Edits to a nanobody modelled against ribosome silencing factor

The target was ribosome silencing factor from Actinomycetota, a protein that keeps the ribosomal subunits from joining. The site spanned several strands, adjoining loops and a helical stretch near the C-terminus, mixing aromatic, aliphatic and acidic side chains.

Target sequence: MVTYLIMAEEKIKNLHNFFFESVIDILLVQKCTNIKAFEIENNSYFDVIIMCNVNSNTQMVSSIKKLKKLVKSKNKNFFSEGLDSSWALVEFEGVGIHFFTEEAREYYNLDDLFFDSNLMLQYG

Starting nanobody: QVQLVESGGGLVQPGGSLRLSCAASGFTLEDAFMNWYRQVPGQGLEWVTSINYNFKTRYADSVKGRFTVSRDNPKSTVSLQMNSLKPEDTGVYYCMALGLGRRFFLHWGQGTQVTVSS

Modelled complex:
């Protein structure tokens, strides 16, 4: 699968310098796939929404634990929801991450909700 | 706390029209992606239409040109105008919110029945 270059590097540096690269690295090391990061404009709470696929609950929980550890190591608040389902979400520092099975992601057609958003990064 | 209440369903003849309403409370509507789904008898849940926080819309091919989604953020409502209704449009219509506000959430309404029958 094609690895994408980061298309909005200055925005990423300004919003996520201490998190974004580490967040993406965690998702890749954890073998999460179909990773898309969307820039969110004109929203008070989120600057970036990340969507990715997981193949098992164990993979999802492990990924979220590592993200939580990263975020807490910087003394920042971390929120998560849905850890025992096919759709989990986490939130920290203007970043939202959706974890799906491939089946759930297609069922809800969620990628298409961001049709008006700038795709900052894509893996898989 | 977060609530979505659909209304406006009913019985209508083929070729008729209905306007569904989704009243939202417990969150800031203007920060949410709003969606309509339907449960058709004998089939699974089907996506119908979406309207994002920037008022951009998308429609399923089966309803394109006949249905129009809109939002009234000050009144915390989303509407679905359904024209040229067909028997295959029969089902329970659900409003769904994907919130990008203070907390990220996904919430479903309770549904409203639409029946298109001669």
């Amino acid at each position: 699968m094609v690895t994408y270059l980061i298309m909005a590097e200055e925005k990423i540096k300004n919003l996520h310098n201490f998190f974004f690269e580490s967040v993406i690295d965690i998702l890749l090391v954890q073998k999460c796939t179909n990773i898309k990061a969307f820039e969110i404009e004109n929203n008070s709470y989120f600057d970036v929404i990340i969507m990715c696929n997981v193949n098992s609950n164990t993979q999802m929980v492990s990924s979220i634990k590592k993200l939580k550890k990263l975020v807490k190591s910087k003394n920042k608040n971390f929120f998560s929801e849905g850890l025992d389902s096919s759709w989990a979400l986490v939130e920290f520092e203007g970043v939202g991450i959706h974890f799906f099975t491939e089946e759930a992601r297609e069922y809800y057609n969620l990628d298409d909700l961001f049709f008006d958003s700038n795709l900052m990064l894509q893996y898989g | 706390q977060v609530q979505l209440v659909e209304s406006g369903g009913g019985l209508v003849q083929p070729g008729g029209s209905l306007r569904l309403s989704c009243a939202a409370s417990g969150f800031t509507l203007e920060d949410a992606f709003m969606n309509w789904y339907r449960q058709v008898p004998g089939q699974g849940l089907e996506w119908v239409t979406s309207i994002n926080y920037n008022f951009k819309t998308r429609y399923a091919d089966s309803v394109k040109g006949r249905f129009t989604v809109s939002r009234d953020n000050p009144k915390s409502t989303v509407s679905l105008q359904m024209n040229s209704l067909k028997p295959e449009d029969t089902g329970v219509y659900y409003c769904m919110a994907l919130g990008l506000g203070r907390r990220f959430f996904l919430h479903w309404g309770q549904g409203t029945q639409v029946t298109v029958s001669s």

All structures and binding outcomes here were computed, not measured. Residues were numbered sequentially along each chain, without an antibody numbering scheme. Every edit was made in the binder, and each variant was compared with the baseline, the best design up to that point.

The first variant combined Lys56Arg and Arg58Lys in CDR2. Both original residues lay against the target's Phe115, and Lys56 also reached its Asp116. The swap had essentially no effect on predicted binding and was not kept. Arg56 formed a salt bridge to the target's Asp116 but left Phe115, while Lys58 formed one to Asp112. Added charge pairing on this exposed edge apparently brought little net gain.

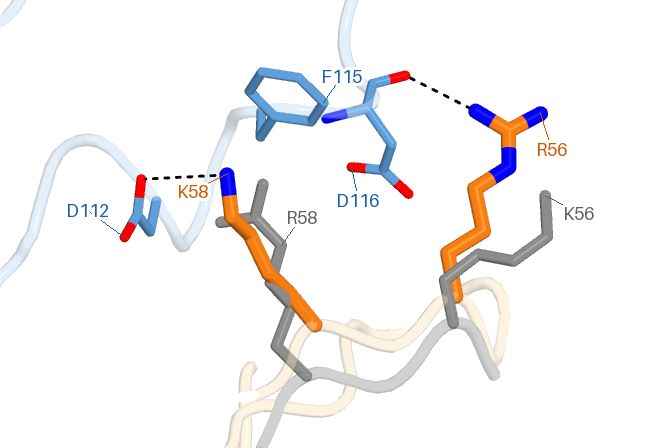
Arg58Lys and Lys56Arg, with old side chains in gray, new ones in orange and the target's Asp112, Phe115 and Asp116 in blue. Dashes in these pictures mark polar contacts in a single prediction; the text goes by what most predictions agree on, which may be fewer bonds.

Phe33Arg and Arg102Asp came next. In CDR1, Phe33 rested on the target's Leu113 and Phe114; in CDR3, Arg102 met its Tyr45. With these edits in place, the target was predicted to be engaged worse than by the baseline. No reliable pose emerged. A charge on the hydrophobic patch, or an acid near an already acidic surface, could have been responsible.

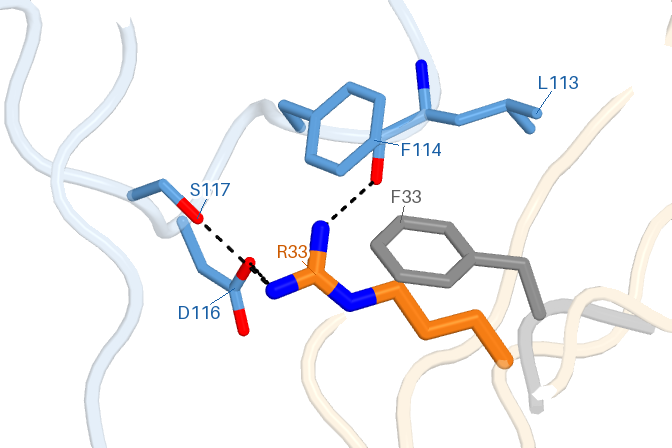
Phe33Arg beside the target's Leu113, Phe114, Asp116 and Ser117.

Asp31Glu, Tyr53His and Arg58Phe were made together. Asp31 grazed the target's Asn43 and Tyr45, Tyr53 lay on its Ile40 and Glu41 with a hydrogen bond to the Glu41 backbone, and Arg58 touched its Phe115. In silico, affinity declined, and the binder could not be placed with confidence. Histidine may have been too short to stand in for tyrosine, though the edits could not be separated.

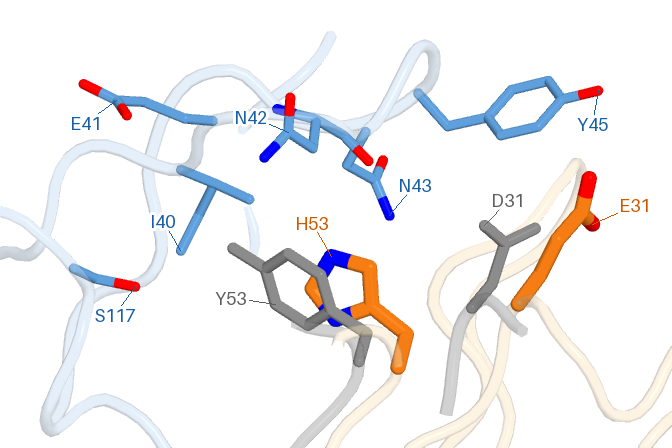
Tyr53His and Asp31Glu near the target's Ile40, Glu41, Asn43 and Tyr45.

Phe33Ala and Tyr53Glu removed the rings covering the target's Leu113 and Phe114 and its Ile40 and Glu41, respectively. This variant was predicted to associate less readily than the baseline, and its pose was uncertain. Alanine offers little surface to bury, and glutamate may have been repelled by the target's Glu41.

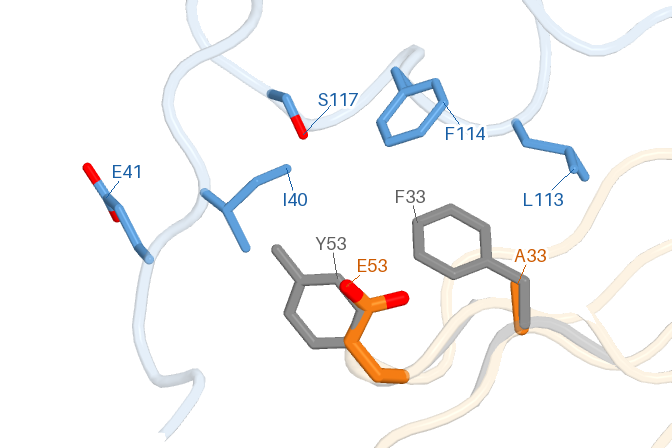
Tyr53Glu and Phe33Ala, laid onto the earlier design's pose, with the target's Ile40, Glu41, Leu113 and Phe114.

Phe33Ser and Lys56Ser shortened two side chains that together spanned the target's Leu113 to Asp116. They made for a worse binder in the model, again without a dependable pose. Small polar serines probably left this largely hydrophobic stretch uncovered. The starting design remained the baseline.

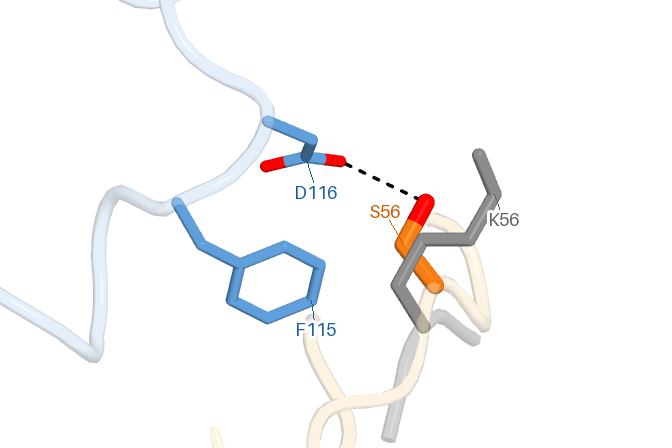
Lys56Ser next to the target's Phe115 and Asp116.

Phe33Ile was paired with Phe104Gly. Phe33 sat on the target's Leu113 and Phe114, and Phe104, in CDR3, on its Phe46, Leu89 and His98. The pair improved predicted binding and became the baseline. Ile33 kept the contact with the target's Phe114, and the Gly104 backbone hydrogen-bonded to its Glu91. Isoleucine preserved a sizeable hydrophobic group, while glycine may have let the loop settle closer to the strands.

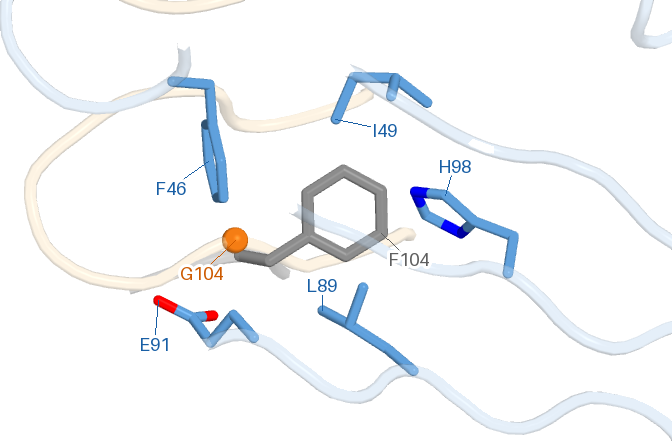
Phe104Gly among the target's Phe46, Ile49, Leu89, Glu91 and His98.

Arg58Lys was then combined with Leu98Phe in CDR3, where the old residues touched the target's Phe115 and Phe114, respectively. The modelled variant engaged the target better, and both edits were carried forward. Lys58 stayed on the target's Phe115, whereas Phe98 reached its Trp87, His98, Leu113 and Phe114. Backbone hydrogen bonds from the binder's Leu100 and Gly104 were lost. Fuller occupation of this aromatic pocket was the likelier cause of the gain, since Arg58Lys had earlier been part of a neutral pair.

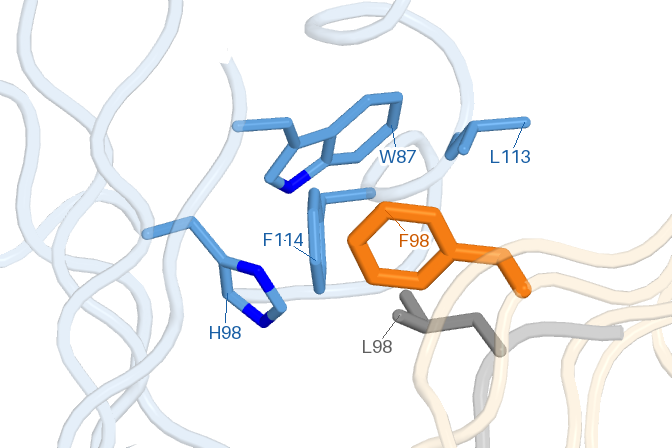
Leu98Phe with the target's Trp87, His98, Leu113 and Phe114.

Arg103Gly, Phe105Pro and Leu106Met further altered CDR3. Arg103 had no stable partner, Phe105 lay across the target's Glu81, Trp87, Ala88, Leu89 and His98, and Leu106 touched its Trp87. Computed affinity improved, giving a new baseline. Pro105 and Met106 both met the target's Trp87, and Met106 also its Tyr108. The binder's backbone gained hydrogen bonds from Gly103 and Gly104 to the target's Glu81, from Arg102 to Glu91 and from Leu100 to His98. Flexible glycines beside a rigid proline plausibly shaped the loop for these bonds.

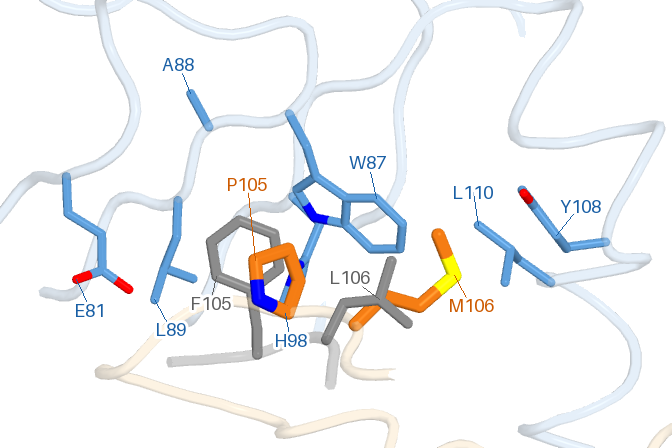
Phe105Pro and Leu106Met near the target's Glu81, Trp87, Leu89, His98 and Tyr108.

Phe98Trp and Gly104Phe enlarged two CDR3 residues. Phe98 sat among the target's Trp87, His98, Leu110, Leu113 and Phe114, and Gly104 bonded to its Glu81. The variant was predicted to associate far less readily and was dropped. Trp98 kept those pocket contacts and added the target's Met51, but Phe104 only brushed Glu81, without the hydrogen bond. The extra bulk may have disturbed the loop or crowded the pocket.

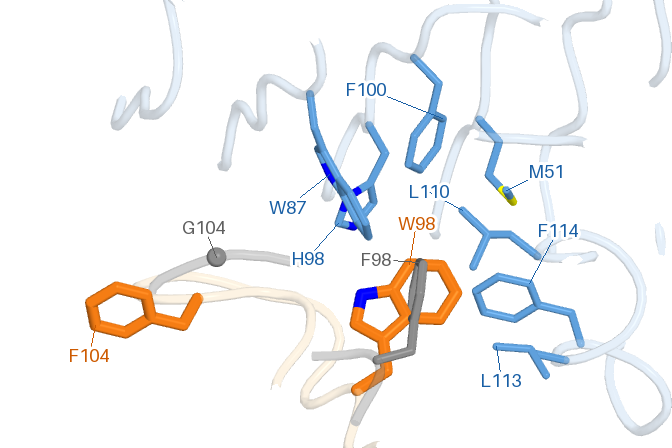
Phe98Trp and Gly104Phe, with the target's Met51, Trp87, His98, Leu113 and Phe114.

Ala32Tyr in CDR1 accompanied Ser50Leu in CDR2. Ala32 made no lasting contact, and Ser50 only skimmed the target's Leu113 and Phe115. These edits made for a better predicted binder and were adopted. Leu50 packed against the target's Asp112 and Phe115, and the binder's Lys58 also reached Asp112, although its Phe98 left the target's Leu110. Tyr32 found no regular partner, so leucine filling a gap seemed the simpler explanation, though it was not tested alone.

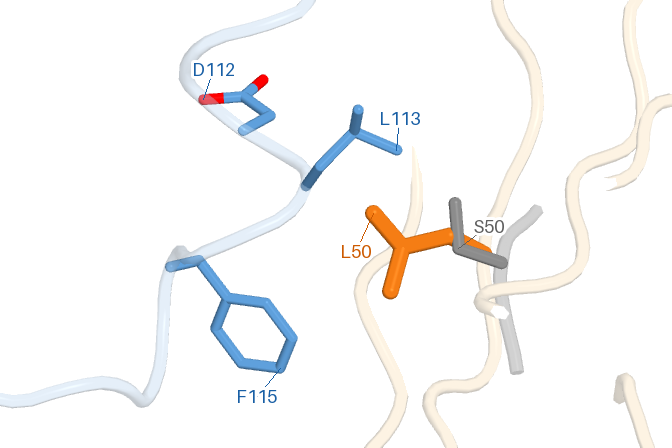
Ser50Leu beside the target's Asp112, Leu113 and Phe115.

Asn52Ala, Arg102Tyr and Gly104Ser followed. Asn52 was marginally in contact with the target's Phe115 and Asp116. Arg102 lay on the target's Phe79 and held its Glu91 by a salt bridge and a backbone hydrogen bond, while Gly104 bonded to its Glu81. The edits greatly weakened predicted binding and were discarded. Ala52 had no steady contact, Tyr102 retained only the target's Phe79, and Ser104 scarcely reached Glu81. Loosening the hold on both glutamates probably accounted for much of the decline.

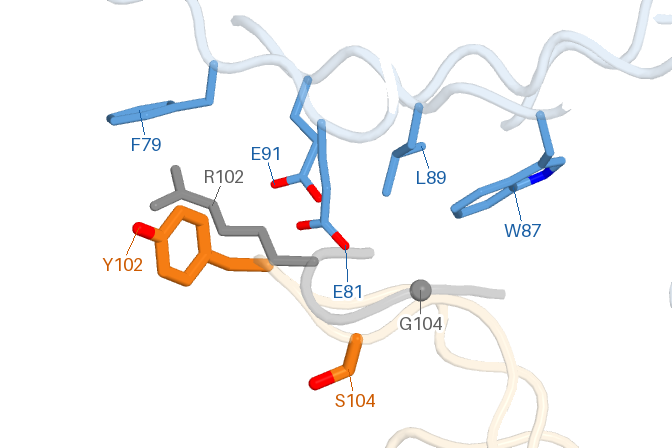
Arg102Tyr and Gly104Ser facing the target's Phe79, Glu81 and Glu91.

Leu50Tyr and Phe98Val replaced residues that lay, respectively, on the target's Asp112 and Phe115 and on its His98, Phe100 and Leu113. With these in place, modelled engagement was far worse than for the baseline, and no credible pose was found. Tyrosine may have overfilled its space, or valine underfilled the pocket.

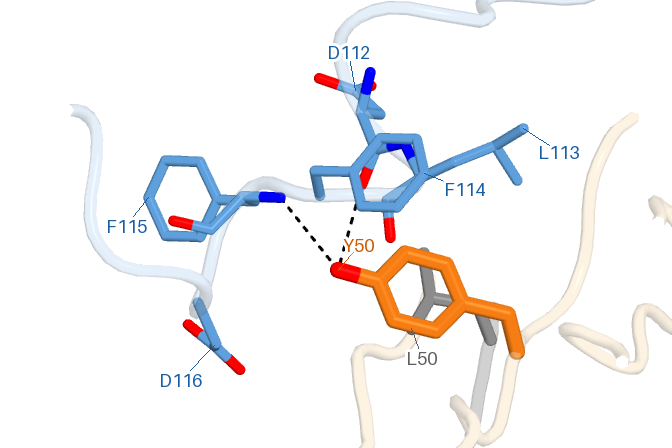
Leu50Tyr against the target's stretch from Asp112 to Asp116.

Thr57Asn, Arg102Ser and Gly104Ala changed a residue at the fringe of the target's Phe115 and the two that held its Glu91 and Glu81. In silico, affinity fell below the baseline. Asn57 remained peripheral, and Ser102 and Ala104 preserved the backbone hydrogen bonds, but the salt bridge to the target's Glu91 was gone. This suggested that arginine's charge mattered, although a cost from alanine could not be excluded.

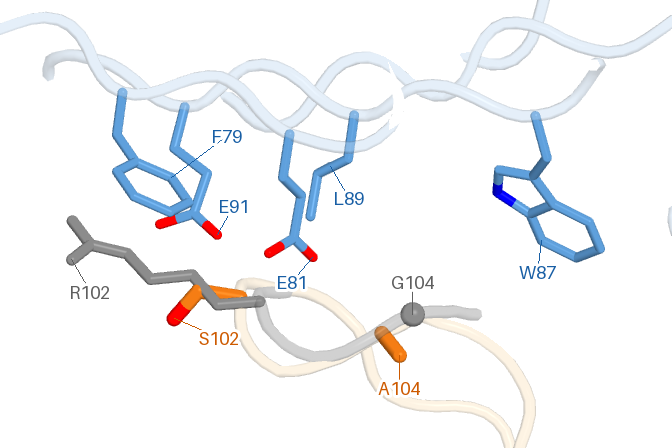
Arg102Ser and Gly104Ala near the target's Phe79, Glu81 and Glu91.

Gly99Asp and Pro105Ile were introduced where Gly99 lightly touched the target's His98 and Pro105 rested on its Trp87. Predicted association was poorer, and the baseline stood. Ile105 still met the target's Trp87, but Asp99 found no partner and the binder's Gly104 lost its bond to the target's Glu81. Replacing either glycine or proline could have changed the loop's shape.

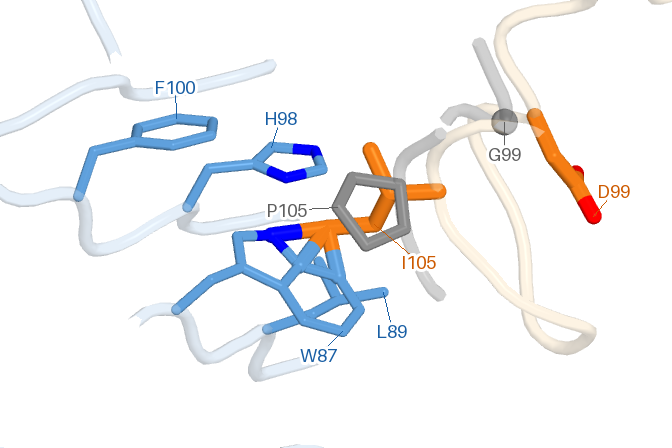
Pro105Ile and Gly99Asp with the target's Trp87, Leu89, His98 and Phe100.

Ile33Val and Pro105Leu altered the residues on the target's Leu113 and Phe114 and on its Trp87. They made for a far worse binder in the prediction. Val33 kept the target's Leu113 but lost Phe114, while Leu105 added Leu89 to Trp87. Shorter reach at position 33 or the loss of proline's constraint may have outweighed the added packing.

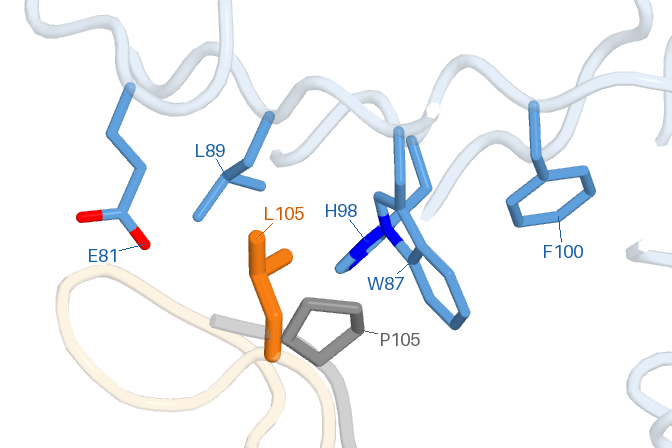
Pro105Leu near the target's Glu81, Trp87, Leu89 and His98.

The best design overall carried Ala32Tyr, Phe33Ile, Ser50Leu, Arg58Lys, Leu98Phe, Arg103Gly, Phe104Gly, Phe105Pro and Leu106Met. It was predicted to bind far better than the starting nanobody, although confidence in its interface was only moderate.

Final sequence: QVQLVESGGGLVQPGGSLRLSCAASGFTLEDYIMNWYRQVPGQGLEWVTLINYNFKTKYADSVKGRFTVSRDNPKSTVSLQMNSLKPEDTGVYYCMAFGLGRGGPMHWGQGTQVTVSS

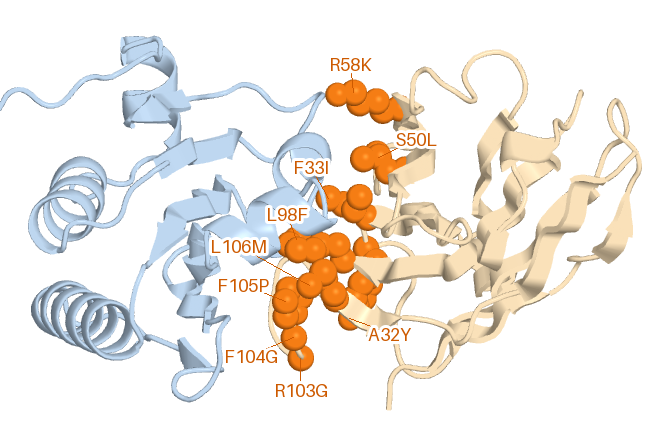
The final complex, with the target in pale blue, the binder in pale orange and side chains that differ from the start as orange spheres.

The predictions favored well-fitted hydrophobic side chains over the target's Leu113 to Phe115: isoleucine at binder position 33, leucine at 50 and phenylalanine at 98, which also reached the target's His98 and Phe100. In CDR3 they favored Arg102 against the target's Glu91, glycines at 103 and 104 presenting backbone to its Glu81, and Pro105 on its Trp87. Around this core, the binder's Lys58 paired with the target's Asp112, Tyr53 covered Ile40, Leu100 covered Phe46 and Ile49, and Met106 joined framework residues Tyr37, Leu45 and Trp108 on the target's Tyr108.

Because edits always came in groups, these preferences remained inferences. The modelled results argued against smaller or polar residues at binder position 33, tyrosine at 50, valine or tryptophan at 98, and replacing Tyr53, Arg102, Gly104 or Pro105. They also discouraged adding bulk simply to gain contacts, especially at the expense of CDR3's hold on the target's two glutamates.